The surface this antibody Fv covers on its target, a DUF1076 domain-containing protein from Escherichia, is built mostly from loops, with a few helix and strand residues alongside. It mixes hydrophobic side chains with charged groups and exposed backbone.

The target sequence is: DNNYFQSVMAEHRENKTGNKILMEKINSCVFGTDSNHFSCPESFLTCPITLDTPANGVFMRNSQGAEICSLYDKDALVQLVETGGAHPLSREPITESMIMRKDECHFDTKREAFCCK

The starting Fv is: VH: QVQLVQSGAEVKKPGASVKVSCKGSGYSFFNSIIHWVRQAPGQRLEWIGEIDGLEGIARYNQKFKGRVTLTVDISASTAYMELSSLRSEDTAVYYCARSEINILPIKIWGQGTLVTVSS VL: DVVMTQSPLSLPVTPGEPASISCRSSQSLPEIGDNIPLNWYLQKPGQSPQLLIYGASRRYSGVPDRFSGSGSGTDFTLKISRVEAEDVGVYYCMQNEQLPFTFGQGTKVEIK

Every structure and binding effect described here is predicted by computation, and none is measured. Binder residues are marked VH or VL and numbered sequentially along each chain, so unmarked residues belong to the target. Each design is built on and compared with the best one so far, the template.

The first design, VH N31V in CDR-H1, is predicted to bind much more weakly than the starting Fv. VH Asn31 rests against the target's Phe44, whereas the valine variant cannot be placed reliably. Valine might seem a natural partner for an aromatic ring, but its branched shape or lack of a polar group may fit poorly here.

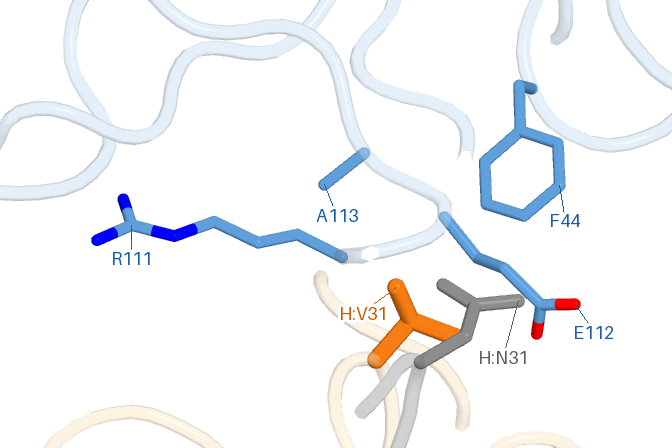
VH N31V is shown near Phe44 and Glu112, with the old side chain gray, the new one orange and target residues blue. Only one of the repeated predictions is pictured each time, with dashes for its possible hydrogen bonds; only those that persist from model to model count as bonds in the text.

VH N31V/N102K, which adds a CDR-H3 edit, also gives much weaker predicted binding. In the template, VH Asn102 hydrogen-bonds to Ser70 on a target strand; the variant has no dependable binding geometry. Since the valine does similar damage alone, this says little about the lysine.

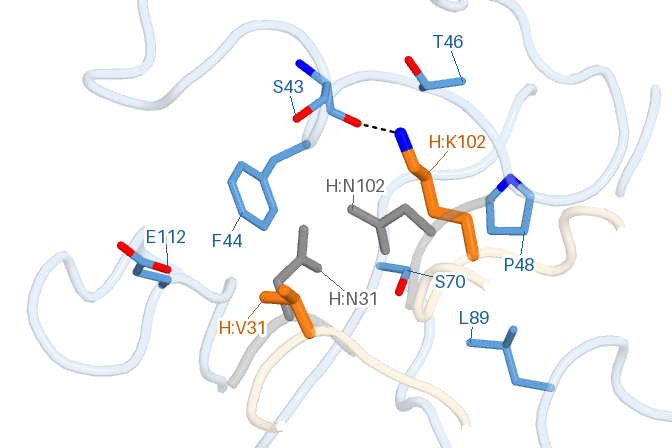
VH N31V/N102K appears with target residues including Phe44, Thr46 and Ser70.

Editing CDR-H3 and CDR-L3 with VH N102L/VL E97L is predicted to weaken binding greatly. Leucine cannot make the side-chain hydrogen bonds of VH Asn102, while VL Glu97 bonds to Arg91 through its backbone, which leucine could in principle preserve. The new complex is too uncertain to show which edit matters.

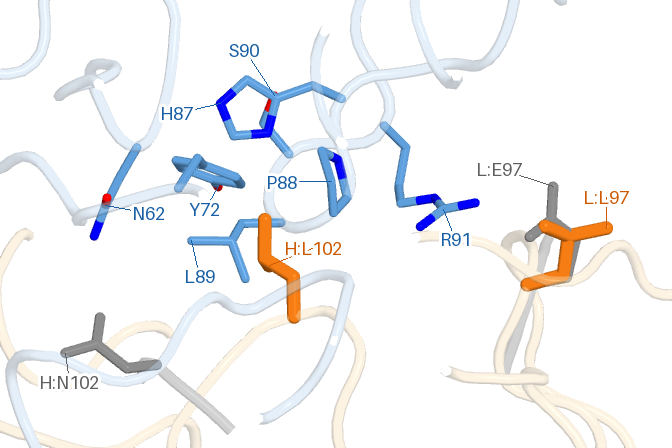
VH N102L/VL E97L is laid onto the template's pose near Leu89, Ser90 and Arg91.

VH E55T/VL E31T, in CDR-H2 and CDR-L1, is expected to bind far more weakly. VH Glu55 only grazes the target around Ile68, and VL Glu31 uses its backbone to bond to Gln79. Both become shorter, branched and neutral, but the old contacts do not explain so large a loss, and the new ones are unresolved.

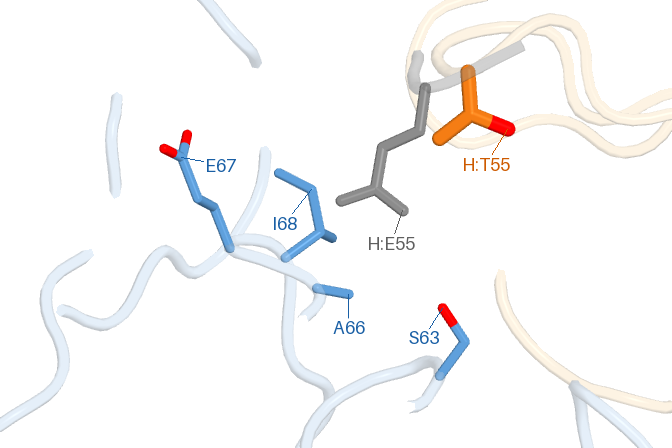
VH E55T is shown beside Ser63, Ala66, Glu67 and Ile68.

With VH S28V/N102F, in CDR-H1 and CDR-H3, the Fv is predicted to bind much more weakly. VH Ser28 and VH Asn102 hydrogen-bond to Glu112 and Ser70 respectively, and their nonpolar replacements yield no trustworthy arrangement. Losing those polar partners is a plausible cause. The starting Fv remains the template.

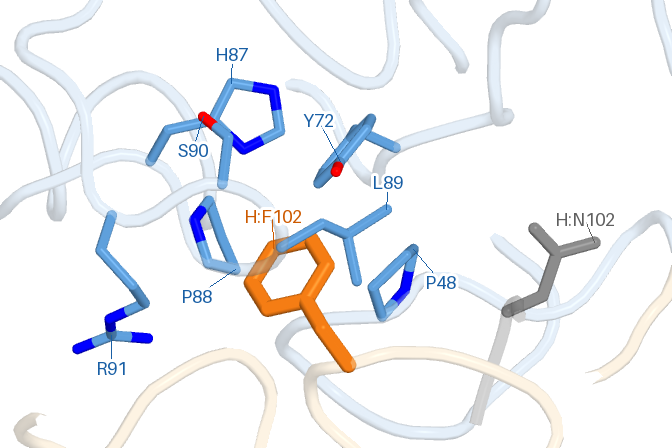
VH N102F is overlaid on the template's pose among Pro48, Tyr72, Pro88 and Leu89.

VH I103Y/P105V, both in CDR-H3, is predicted to bind much more tightly and becomes the template. VH Ile103 lies against Thr46, while the tyrosine reaches Leu51 as well. VH Val105 only brushes Leu51, as the proline did, and the backbone bond from VL Gly33 to Gln79 disappears. Broader coverage by the ring may explain the gain, but removing proline could also let the loop settle differently, so the credit belongs to the pair.

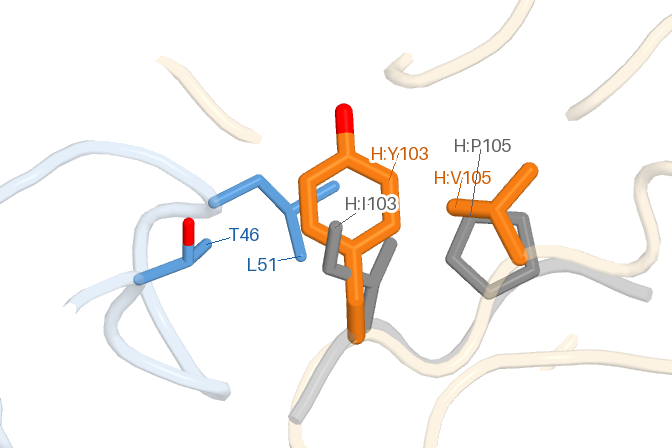
VH I103Y/P105V is drawn with Thr46 and Leu51.

VH R59Y/Y103W, in CDR-H2 and CDR-H3, leaves predicted binding about the same and is not kept. VH Tyr59 reproduces the arginine's packing against Ser90 and its bond to that residue's backbone. VH Trp103 keeps Leu51 but gives up Thr46. Elsewhere, VH Leu104 gains Pro48 and Pro88 and VL Gly33 regains Gln79, while VH Leu54 loses Arg111 and VH Asn102 loses the bond it makes to the Thr46 backbone in this template. These changes appear to cancel.

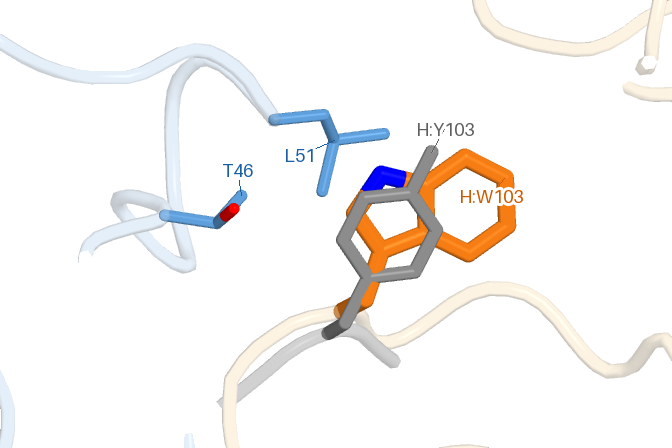
VH Y103W is shown next to Thr46 and Leu51.

VH R59Q alone is also predicted to bind about as tightly as the template, which stays. Glutamine trades the Ser90 contacts for a hydrogen bond to the neighboring Leu89 backbone. Backbone groups readily pair with neutral partners, which may be why the positive charge seems dispensable.

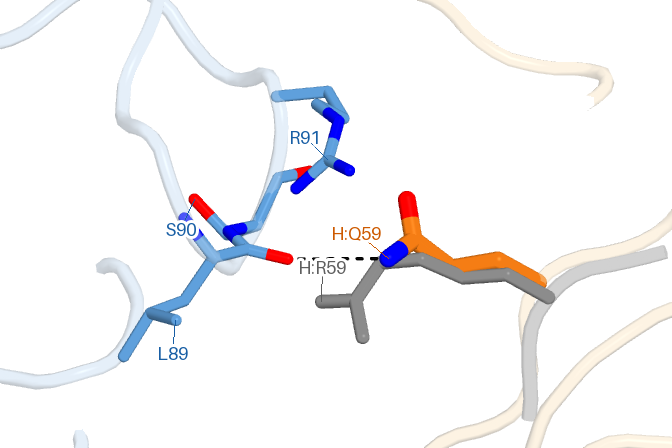
VH R59Q appears beside Leu89, Ser90 and Arg91.

Modelled binding is much weaker for VL G33E/R58F, in CDR-L1 and CDR-L2. VL Arg58 bonds to the Thr50 backbone and forms a salt bridge with Asp52, neither of which a phenyl ring can do. VL Gly33 skims Thr50 and Gln79, where glutamate may be crowded. Either edit could be responsible, and the variant finds no convincing position.

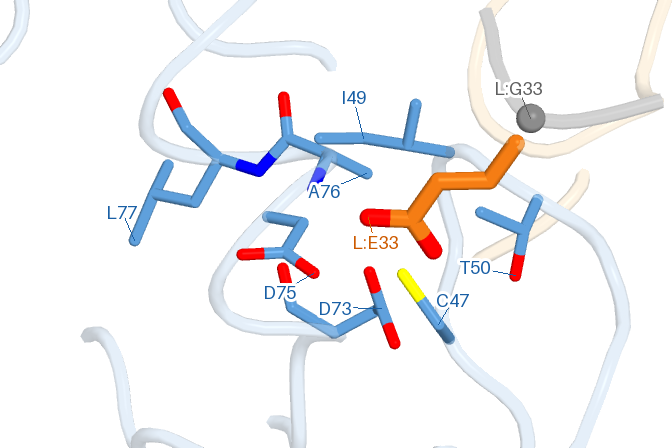
VL G33E is laid onto the template's pose near Ile49, Thr50, Asp73 and Asp75.

VH V105W/VL I32T, in CDR-H3 and CDR-L1, is predicted to bind far more weakly. VL Ile32 fills a largely hydrophobic patch formed by Ile49 and the helix residues Ala76, Gln79 and Leu80. The smaller, polar threonine probably suits it poorly, though tryptophan may also be too bulky near Leu51. No reliable new contacts separate these possibilities.

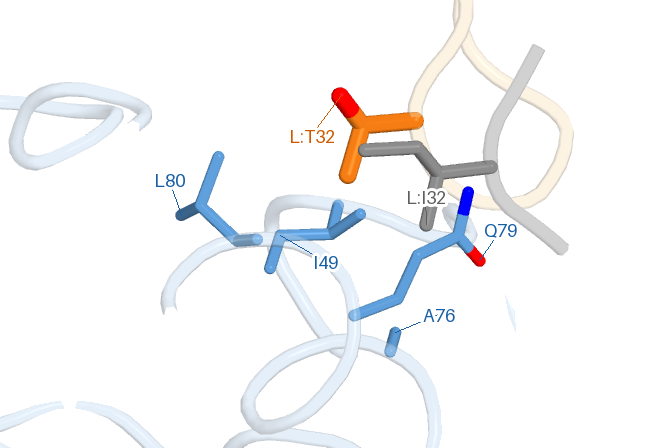
VL I32T is shown with Ile49, Ala76, Gln79 and Leu80.

The CDR-H3 edit VH L104Y weakens predicted binding. Tyrosine retains the leucine's contact with Leu89 and adds a hydrogen bond to Arg91, so the contacts do not explain the loss. In general, a new bond need not repay the cost of fitting a larger ring and taking its hydroxyl out of water.

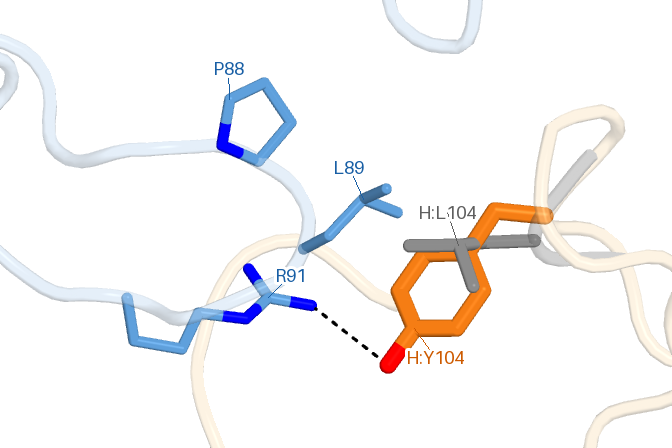
VH L104Y is drawn beside Pro88, Leu89 and Arg91.

VL N35L, in CDR-L1, is expected to bind much more weakly. VL Asn35 hydrogen-bonds to the Ile49 backbone while nestling against Thr50 and Leu51; with leucine, the placement of the Fv becomes uncertain. The side chains are similar in size, which suggests that the amide matters even among hydrophobic neighbors.

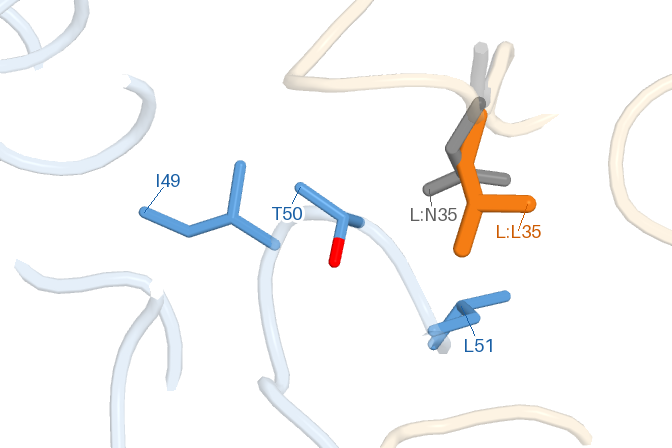
VL N35L is superimposed on the template's pose beside Ile49, Thr50 and Leu51.

VH I57M/VL R58S, in CDR-H2 and CDR-L2, is predicted to bind more weakly. VH Met57 packs against Ser63, which the isoleucine hardly reaches, but VL Ser58 holds neither Thr50 nor Asp52. VL Phe101 gains contact with Arg91, while VH Leu54 loses Arg111 and VH Asn102 loses Thr46. Removing the arginine is a plausible cause, although it is not isolated.

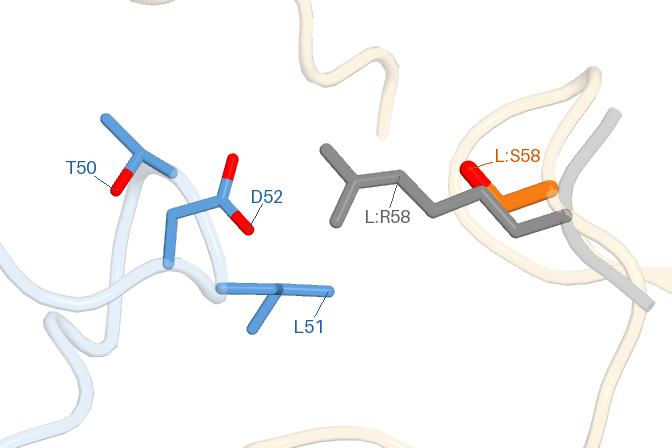
VL R58S is shown with Thr50, Leu51 and Asp52.

With VH I101R in CDR-H3, the Fv is predicted to bind more tightly, and the edit is carried forward. Isoleucine makes only glancing contact with Asn62 and Leu89, whereas arginine hydrogen-bonds to the backbone of Glu112. Its length and polar tip probably supply the needed reach. VH Asn102 also switches from the Thr46 backbone back to Ser70.

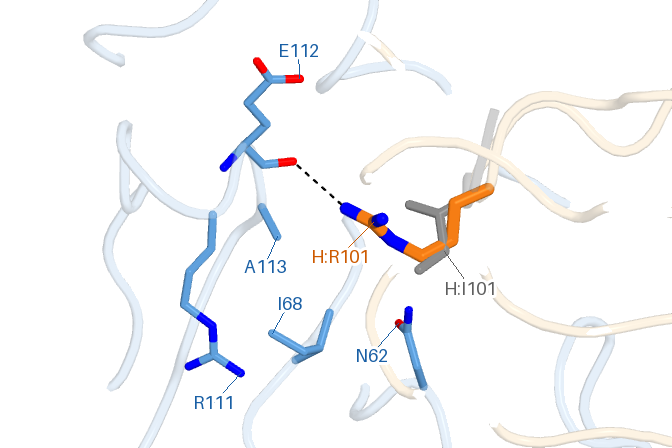
VH I101R appears among Asn62, Ile68, Arg111 and Glu112.

VL E31N/F101Y, in CDR-L1 and CDR-L3, tightens predicted binding and joins the template. VL Asn31 keeps the backbone bond to Gln79, and VL Tyr101 hydrogen-bonds to Arg91 where phenylalanine simply packed. The added hydroxyl is an attractive explanation, but removing the glutamate's charge may contribute too.

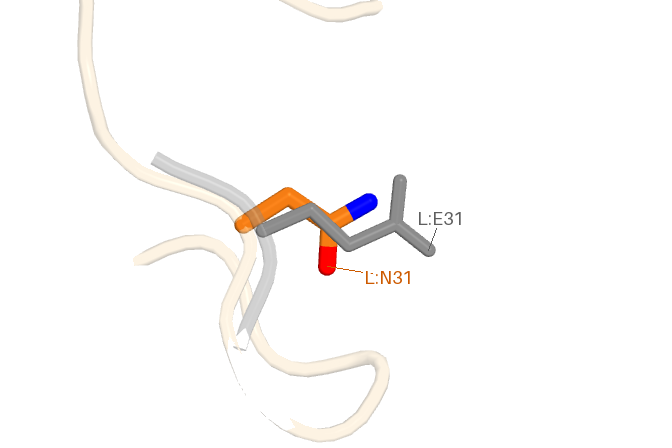
VL E31N is shown with no target residue close enough to draw.

On this updated template, VL N35L is again predicted to bind much more weakly. The asparagine has the same contacts with Ile49, Thr50 and Leu51, and leucine again leaves the complex poorly defined. Seeing this in a second background strengthens the case for the bond to the target's backbone.

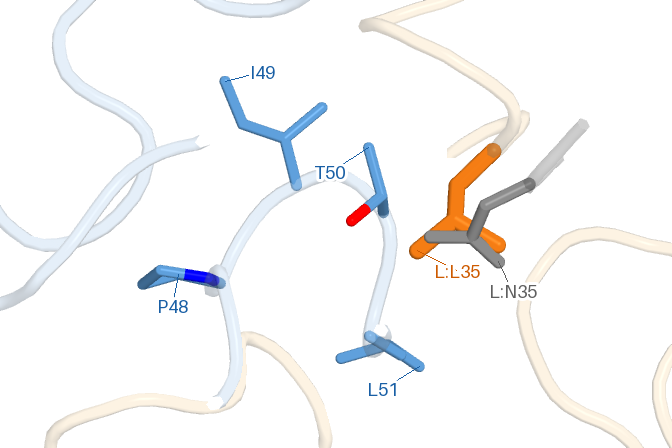
VL N35L is drawn near Pro48, Ile49, Thr50 and Leu51.

VH F30L/N31T, in CDR-H1, makes little difference to predicted binding and is not adopted. VH Leu30 keeps the phenylalanine's contact with Glu112 and adds Arg111, while VH Thr31 keeps Phe44 and adds Glu112. Threonine is branched like valine, so polarity may matter more than shape at VH position 31, though the neighboring edit and newer template blur that comparison.

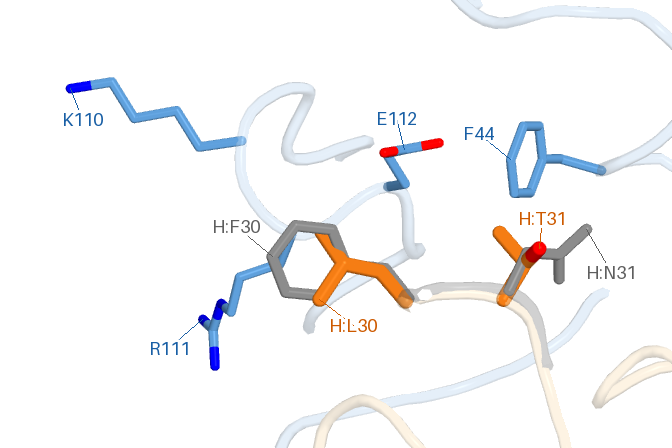
VH F30L/N31T is shown with Phe44, Lys110, Arg111 and Glu112.

The best design overall combines VH I101R/I103Y/P105V with VL E31N/F101Y. It is predicted to bind much more tightly than the starting Fv, with a confidently modelled interface.

Its sequence is: VH: QVQLVQSGAEVKKPGASVKVSCKGSGYSFFNSIIHWVRQAPGQRLEWIGEIDGLEGIARYNQKFKGRVTLTVDISASTAYMELSSLRSEDTAVYYCARSERNYLVIKIWGQGTLVTVSS VL: DVVMTQSPLSLPVTPGEPASISCRSSQSLPNIGDNIPLNWYLQKPGQSPQLLIYGASRRYSGVPDRFSGSGSGTDFTLKISRVEAEDVGVYYCMQNEQLPYTFGQGTKVEIK

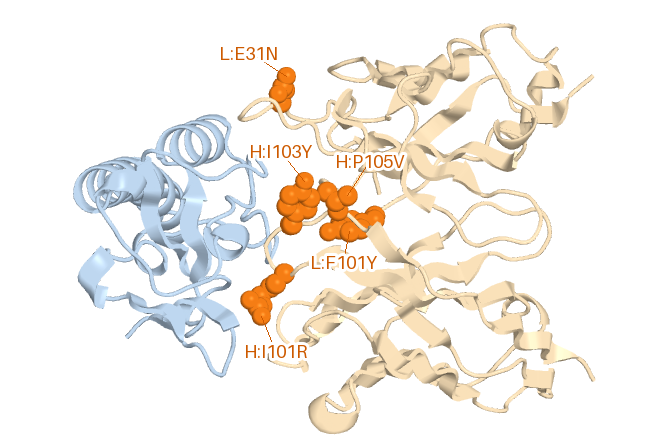
The whole final complex shows the target in pale blue and the binder in pale orange, with side chains that differ from the start as orange spheres.

For this target, the predictions favor hydrophobic packing supported by well-placed polar groups. Along the loop from Thr46 to Leu51, that means aromatic rings at VH Tyr103 and framework VL Tyr54, an amide at VL Asn35, and the long reach of VL Arg58 to the Thr50 backbone. Aliphatic side chains suit VL Ile32, between Ile49 and the helix, and VH Leu104, against Pro88 and Leu89. Arg91 is met by VL Tyr101, VL Leu99 and the CDR-L3 backbone, while small polar residues at VH Ser28 and VH Asn102 serve Glu112 and Ser70. Arginine is favored over isoleucine at VH position 101, although its bond to Glu112 is not evident in the final model. VH position 59 appears to tolerate other hydrogen-bonding side chains.

The predictions argue most directly against leucine at VL position 35, valine at VH position 31 and tyrosine at VH position 104. They also discourage replacing VH Asn102, VL Ile32 or VL Arg58, though that evidence comes only from paired edits. Where a polar side chain already satisfies the target's backbone, they favor keeping that hydrogen-bonding ability, however hydrophobic the surroundings look.